# Tuning a minibinder against an archaeal DUF460 domain-containing protein

Target, a DUF460 domain-containing protein from Archaea: MRANCLVHIIVGVDTGKTVAVSCLRLDGRLVYSAHMKSGGEAWIISSIRKVGVPSVIASDKKTRGEMIRRINSVFNSVLFMPKDNIMLEEKRQAAHERLIKDPHERDAYVAAIKAYNYYANKLKQAKHKAEEKKAEDIDEVLAKVIKKYSISEAIENKNPGRLSNRNIWG

Starting binder: DEDEEDEDEDENEVHIYLPNPDEIIELIFRHLEDNPHKIVVYVTKELGEEVKKIFKSHYGKLSPNAKVRFVYTDEQ

The predicted pose of the binder on its target:
Amino acid sequence: MRANCLVHIIVGVDTGKTVAVSCLRLDGRLVYSAHMKSGGEAWIISSIRKVGVPSVIASDKKTRGEMIRRINSVFNSVLFMPKDNIMLEEKRQAAHERLIKDPHERDAYVAAIKAYNYYANKLKQAKHKAEEKKAEDIDEVLAKVIKKYSISEAIENKNPGRLSNRNIWG
Amino acid sequence: DEDEEDEDEDENEVHIYLPNPDEIIELIFRHLEDNPHKIVVYVTKELGEEVKKIFKSHYGKLSPNAKVRFVYTDEQ
């Protein structure tokens, strides 16, 4: 196993007495789902670290916002907490129930999917462009686009220090 | 006469859907360090056989721990 080959993920988190995480690759594919009865913040962080590097931490609930913000800070990821309760289509809901049996894991999965859907068009554009340019690490390109790099900047592997290295030579 | 032990046995469940055998194995071993109640790995038959071959080469067995179960996604 390569020591520094970590995959980028979108992580959905459900809090409460039972905590859960669900992890998607940046193409929306579910790769991991877990829950812990009477678990807490430390278990959530530990579980995420075992899976990959979160580009997004998503939560569908406004409660425990301080905990979610702390988790997000640990990973320096983008926090996704949508204002509206966007319901998934009934057909998609039924598919989630077959794939994930635990209700807490399903809530985490829904949060992750909402985050993925928010980025999906941009990520698909970035993937297509990166493939055309034969980028070495398409997953890294997608992660940078989530961090607000332009697609061109992400492909060219530029650092996020544009503002600190402003071209104002006069 | 099921007691508190059934509650503890449900406390930490892990479900792995990764498509790469090396990633599956790495994630399994990382979780075994935490003594989880159950690890379920969802794979095609082909992927599952590949994972089991790697387990056999390391341990002489198809699975290193009774808590690890495989569910085949391409069976009826």
């Amino acid at each position: 196993m390569r020591a520094n080959c970590l995959v980028h993920i979108i992580v959905g988190v459900d809090t409460g007495k039972t905590v859960a995480v669900s992890c998607l690759r940046l193409d929306g594919r579910l790769v991991y789902s877990a829950h812990m009865k009477s678990g807490g913040e430390a278990w959530i962080i530990s579980s995420i670290r075992k899976v990959g590097v979160p580009s997004v931490i998503a939560s569908d609930k406004k409660t425990r916002g301080e905990m979610i913000r702390r988790i997000n800070s640990v990973f320096n990821s983008v926090l996704f907490m949508p204002k509206d309760n966007i319901m998934l289509e009934e057909k998609r809901q039924a598919a989630h129930e077959r794939l994930i049996k635990d209700p807490h894991e399903r809530d985490a999965y829904v949060a992750a999917i909402k985050a993925y859907n928010y980025y999906a068009n941009k990520l698909k554009q970035a993937k297509h462009k990166a493939e055309e340019k034969k980028a070495e690490d398409i997953d890294e390109v997608l992660a940078k686009v989530i961090k607000k790099y332009s697609i061109s900047e992400a492909i060219e592997n530029k650092n996020p220090g544009r503002l600190s290295n402003r071209n104002i030579w006069g | 006469d099921e007691d508190e032990e059934d509650e503890d046995e449900d406390e930490n469940e892990v479900h792995i859907y990764l498509p790469n055998p090396d990633e599956i194995i790495e994630l399994i071993f990382r979780h075994l360090e935490d003594n989880p109640h159950k690890i379920v790995v969802y794979v095609t038959k082909e992927l599952g056989e590949e994972v089991k071959k790697i387990f056999k080469s390391h341990y002489g067995k198809l699975s290193p721990n009774a808590k690890v179960r495989f569910v085949y996604t391409d069976e009826q």

All structures and outcomes here are model predictions, untested by experiment.

## Mutant 1: N12D/R30V

N12D/R30V is predicted to be harmful, so the starting binder remains the parent sequence. Binder helix residue Arg30 hydrogen-bonds to the backbone of target Lys50, whereas valine can only lean against that residue. Strand position 12 stays peripheral. The binder also shifts, losing backbone bonds to target His35 and Lys37, which may contribute.

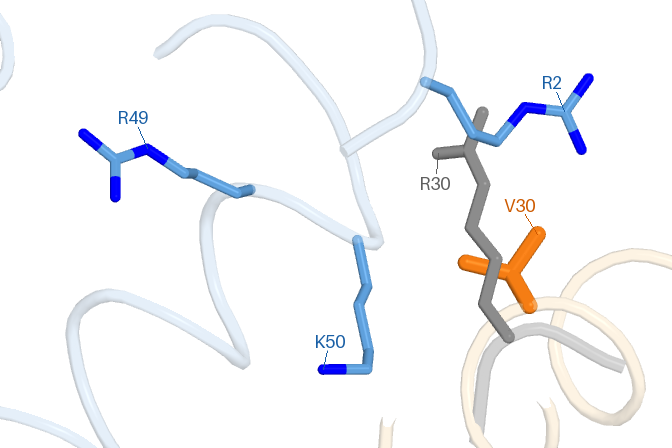
R30V near target Arg2, Arg49 and Lys50, with the old side chain gray, the new one orange and the target's residues blue. Here and below, any dashes link polar atoms that lie close in one sampled model; the description keeps to bonds found in a majority of the models.

## Mutant 2: H15N/L18M

With H15N/L18M, predicted binding is stronger, and this becomes the parent sequence. In the binder's strand, Asn15 keeps histidine's hydrogen bonds to target Ser33 and Glu105, while Met18 in the loop rests on target Val31 as leucine does. Binder Tyr17 gains contact with target Ser33, but backbone bonds to target His35 and Lys37 disappear, so the contacts do not readily explain the gain.

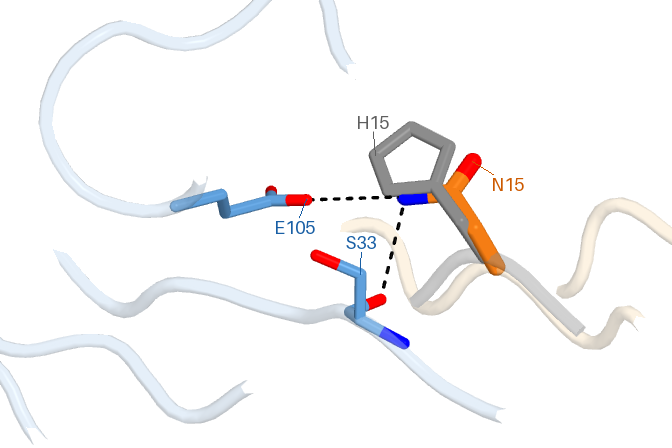
H15N with target Ser33 and Glu105.

## Mutant 3: Y17M/E26I

Y17M/E26I is predicted to be harmless but no help, and is set aside. Methionine preserves binder Tyr17's contacts with target Leu30, Val31 and Tyr32, while losing Ser33 and Leu99. Binder Tyr42 now reaches target Leu99, perhaps compensating. Helix position 26 goes from grazing the target to no lasting contact.

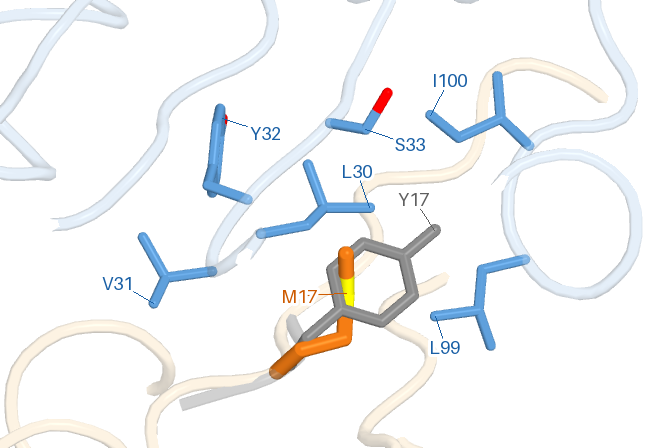
Y17M beside target Leu30 to Ser33, Leu99 and Ile100.

## Mutant 4: D10L/Y17F/P19F/L27N

The calculation strongly disfavors D10L/Y17F/P19F/L27N, and the parent sequence stays. Binder Leu27 lies against target Tyr32, Lys50 and Val51, a largely nonpolar surface that polar asparagine hardly reaches. Binder Phe17 lacks the hydroxyl to bond with target Leu99's backbone, Phe19 leans on target Arg29, and Leu10 brushes target His35. Losing the helix packing is a plausible cause, though not isolated.

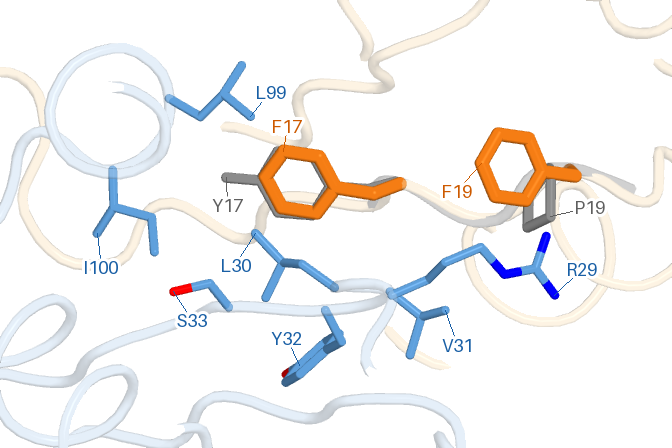
Y17F and P19F near target Arg29 to Ser33, Leu99 and Ile100.

## Mutant 5: N12G/M18F

N12G/M18F leaves predicted binding about the same and is not kept. Binder Phe18 extends beyond target Val31 to Val7 and Val51, nonpolar partners suited to its ring. Gly12 gives up asparagine's packing against target Met36, so gain and loss may cancel.

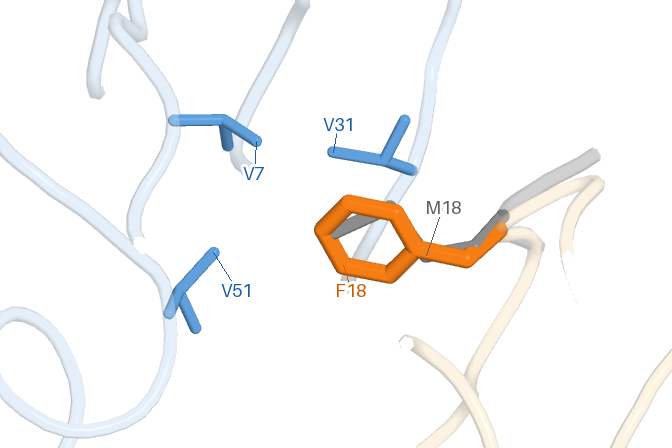
M18F among target Val7, Val31 and Val51.

## Mutant 6: P19I/E23N

Predicted binding is weaker with P19I/E23N, which is dropped. Binder Ile19 takes up contacts with target Leu30, Val31 and Leu99, and the strand appears to slip: binder Tyr17 replaces Asn15 as target Ser33's backbone partner. Helix residue 23 also trades its salt bridge with target Arg25 for a hydrogen bond to target Cys5's backbone.

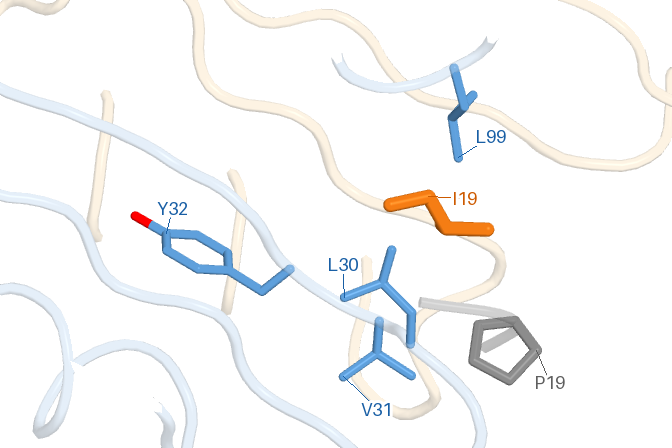
P19I near target Leu30, Val31, Tyr32 and Leu99, with the old binder laid onto the new pose.

## Mutant 7: E13I/H31Y

E13I/H31Y is predicted to be very harmful and is discarded. Binder Tyr31 keeps histidine's hydrogen bond to target Tyr32 and its packing against Tyr32 and Lys50, while strand position 13 remains loosely engaged. Binder Val14 loses target Ala34, but that hardly explains so large a drop.

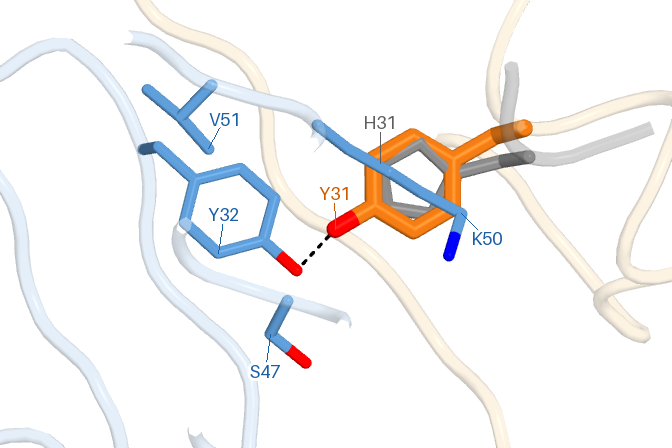
H31Y near target Tyr32, Ser47, Lys50 and Val51.

## Mutant 8: N12M/L27M

N12M/L27M is favored by the calculation and becomes the parent sequence. Binder Met12 reaches target Trp43 as well as Met36, a nonpolar patch that should suit it better than asparagine. Backbone bonds from binder Glu11 and Glu13 to target Lys37 and His35 return. Binder Met27 holds target Lys50 and Val51 but loses Tyr32. The gain probably lies along the strand, although neither swap is tested alone.

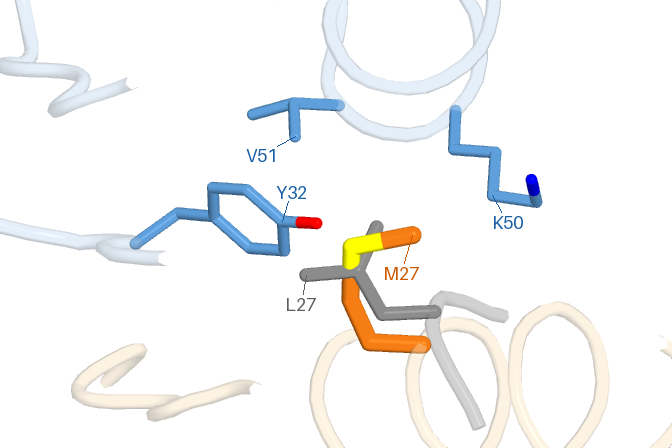
L27M with target Tyr32, Lys50 and Val51.

## Mutant 9: D10G/D34S

D10G/D34S is predicted to be harmless, without earning a place. Binder loop residue 10 exchanges packing on target Met36 for a backbone bond to Lys37. Ser34 removes the binder helix's salt bridge to target Lys50, which seems dispensable here.

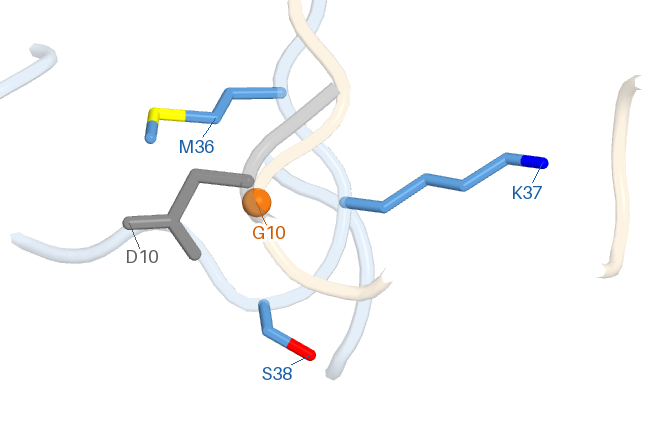
D10G near target Met36, Lys37 and Ser38.

## Mutant 10: E13V/D34S

Predicted binding holds level with E13V/D34S, so the parent sequence stands. Valine suits strands, and binder Val13 keeps glutamate's backbone bond and packing with target His35. Losing the binder's Asp34 salt bridge to target Lys50 again shows no net cost.

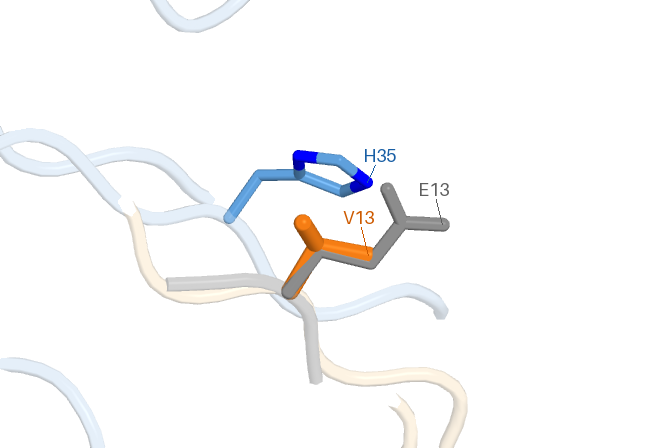
E13V against target His35.

## Mutant 11: M12L/I16K/P19N/E23Q

For M12L/I16K/P19N/E23Q, predicted binding is much weaker, and the mutant is rejected. It cannot be placed reliably on the target, so its contacts are unknown. The swaps replace binder Met12 on target Met36 and Trp43, put a charge at strand position 16, remove Pro19 beside target Arg29, and neutralize the partner of target Arg25. None can be singled out.

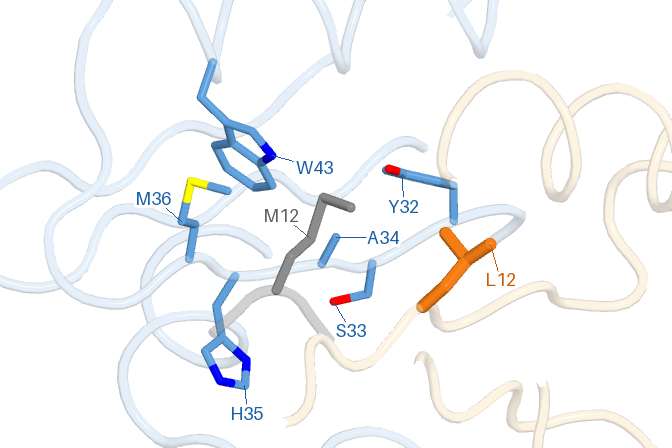
M12L near target Tyr32 to Met36 and Trp43, with the mutant laid onto the earlier pose.

## Mutant 12: P19L/E23A

The calculation is indifferent to P19L/E23A, which is not carried forward. Binder Leu19 rests on target Arg29 as proline does. Ala23 forfeits the salt bridge to target Arg25, while binder Met27 picks up target Tyr32. Neither the proline nor that bridge appears essential.

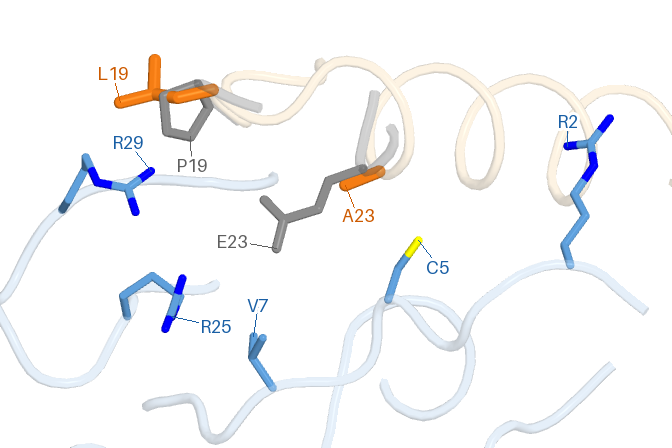
E23A and P19L near target Arg2, Cys5, Val7, Arg25 and Arg29.

## Mutant 13: D10N/I54V

D10N/I54V has no appreciable predicted effect, and the parent sequence is retained. Binder Asn10 loses aspartate's contact with target Met36, suggesting that this contact matters little. Position 54, in the binder's second helix, has no lasting target contact either way.

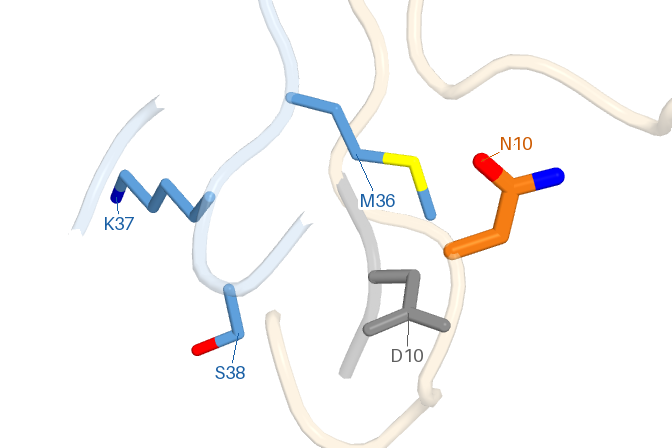
D10N near target Met36, Lys37 and Ser38.

## Mutant 14: E11P/M18Y/P19E/Y59F

E11P/M18Y/P19E/Y59F is disfavored by the calculation and left behind. Binder Glu11's backbone bond and packing with target Lys37 vanish, possibly because proline has no amide hydrogen and restricts the backbone. A new salt bridge from binder Glu19 to target Arg29 does not rescue the mutant. Binder Tyr18 still meets target Val31, and position 59 stays off the interface.

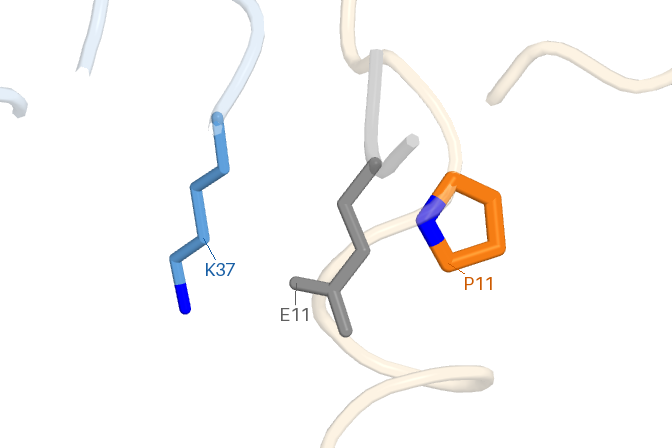
E11P beside target Lys37.

## Mutant 15: Y17F/Y59M

Y17F/Y59M is predicted to be harmless, and the parent sequence is unchanged. Binder Phe17 keeps tyrosine's contacts with target Leu30, Val31 and Tyr32 and adds Leu99, so the hydroxyl looks optional. Binder Met59 makes no lasting target contact, while Asp8 gains a salt bridge to target Lys37.

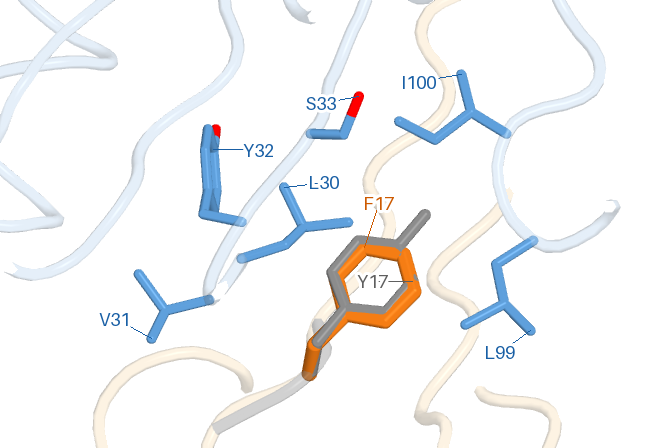
Y17F beside target Leu30 to Ser33, Leu99 and Ile100.

## Mutant 16: D10V/M18F

With D10V/M18F, predicted binding is essentially unchanged, and neither swap is kept. Binder Phe18 again adds target Val7 and Val51 and a backbone bond to Val31, while Val10 only skims target Met36. More contact does not guarantee a better prediction.

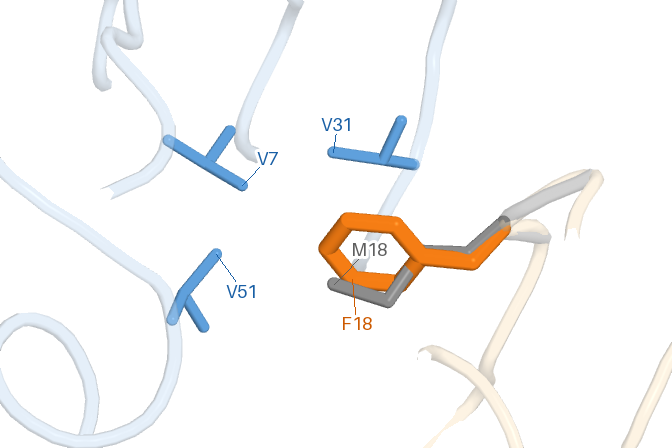
M18F among target Val7, Val31 and Val51.

## Mutant 17: E13V/H31S/V43S/K45R

E13V/H31S/V43S/K45R is predicted to be helpful and becomes the parent sequence. Binder Val13 maintains the pairing with target His35. Ser31 gives up histidine's hydrogen bond to target Tyr32 and its packing against Tyr32 and Lys50, while binder Met27 gains Tyr32, perhaps using the freed room. Binder positions 43 and 45 make no lasting target contact, and no one swap can be credited.

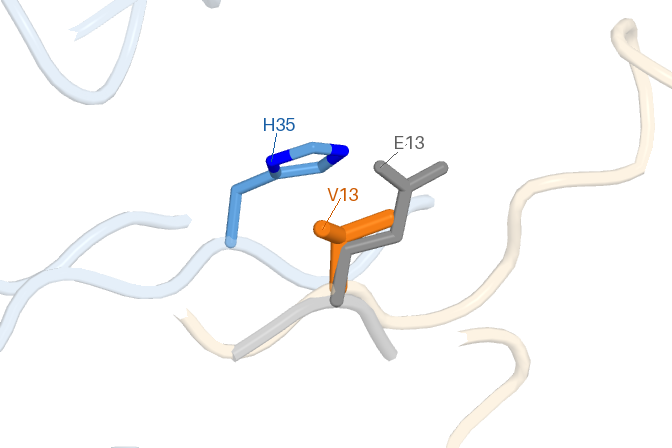
E13V against target His35.

## What the predictions favor

Mutant 17 is the best design overall, with a confidently modelled interface and much stronger predicted binding than the starting binder. It carries N12M/E13V/H15N/L18M/L27M/H31S/V43S/K45R.

Final binder: DEDEEDEDEDEMVVNIYMPNPDEIIEMIFRSLEDNPHKIVVYSTRELGEEVKKIFKSHYGKLSPNAKVRFVYTDEQ

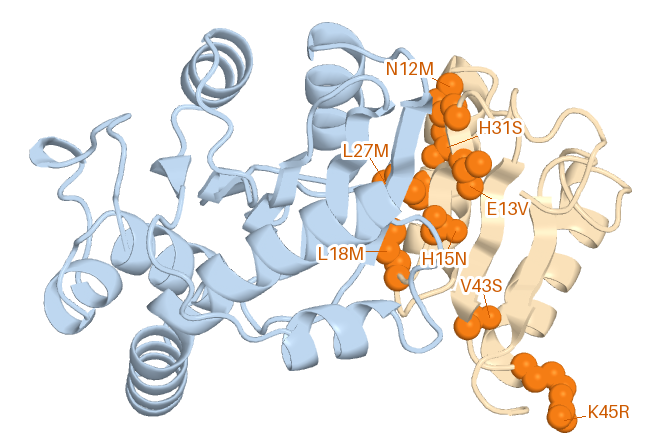
The final complex, with the target pale blue, the binder pale orange and side chains that differ from the start as orange spheres.

The predictions favor a binder whose residues 11 to 17 pair backbones with target Val31, Ser33, His35 and Lys37. Along this stretch, they favor methionine at 12 for target Met36 and Trp43, valine at 14 for Tyr32 and Ala34, and a hydrogen-bonding residue such as asparagine at 15 for Ser33 and Glu105. Binder position 13 accepts valine or glutamate, and 17 and 18 suit large nonpolar or aromatic side chains around target Val31.

In the binder's helix, the favored arrangement is a nonpolar residue at 27 against target Tyr32, Lys50 and Val51, with Arg30 reaching target Lys50's backbone. Serine suffices at binder position 31, and the salt bridges from 23 and 34 appear optional.

The calculations caution against binder Pro11, Asn27, Val30 and Tyr31, and against swaps that slide the strand out of register, though each appears only alongside other changes. Replacing binder Pro19 never brings a predicted gain, and only the mutant with leucine there holds level.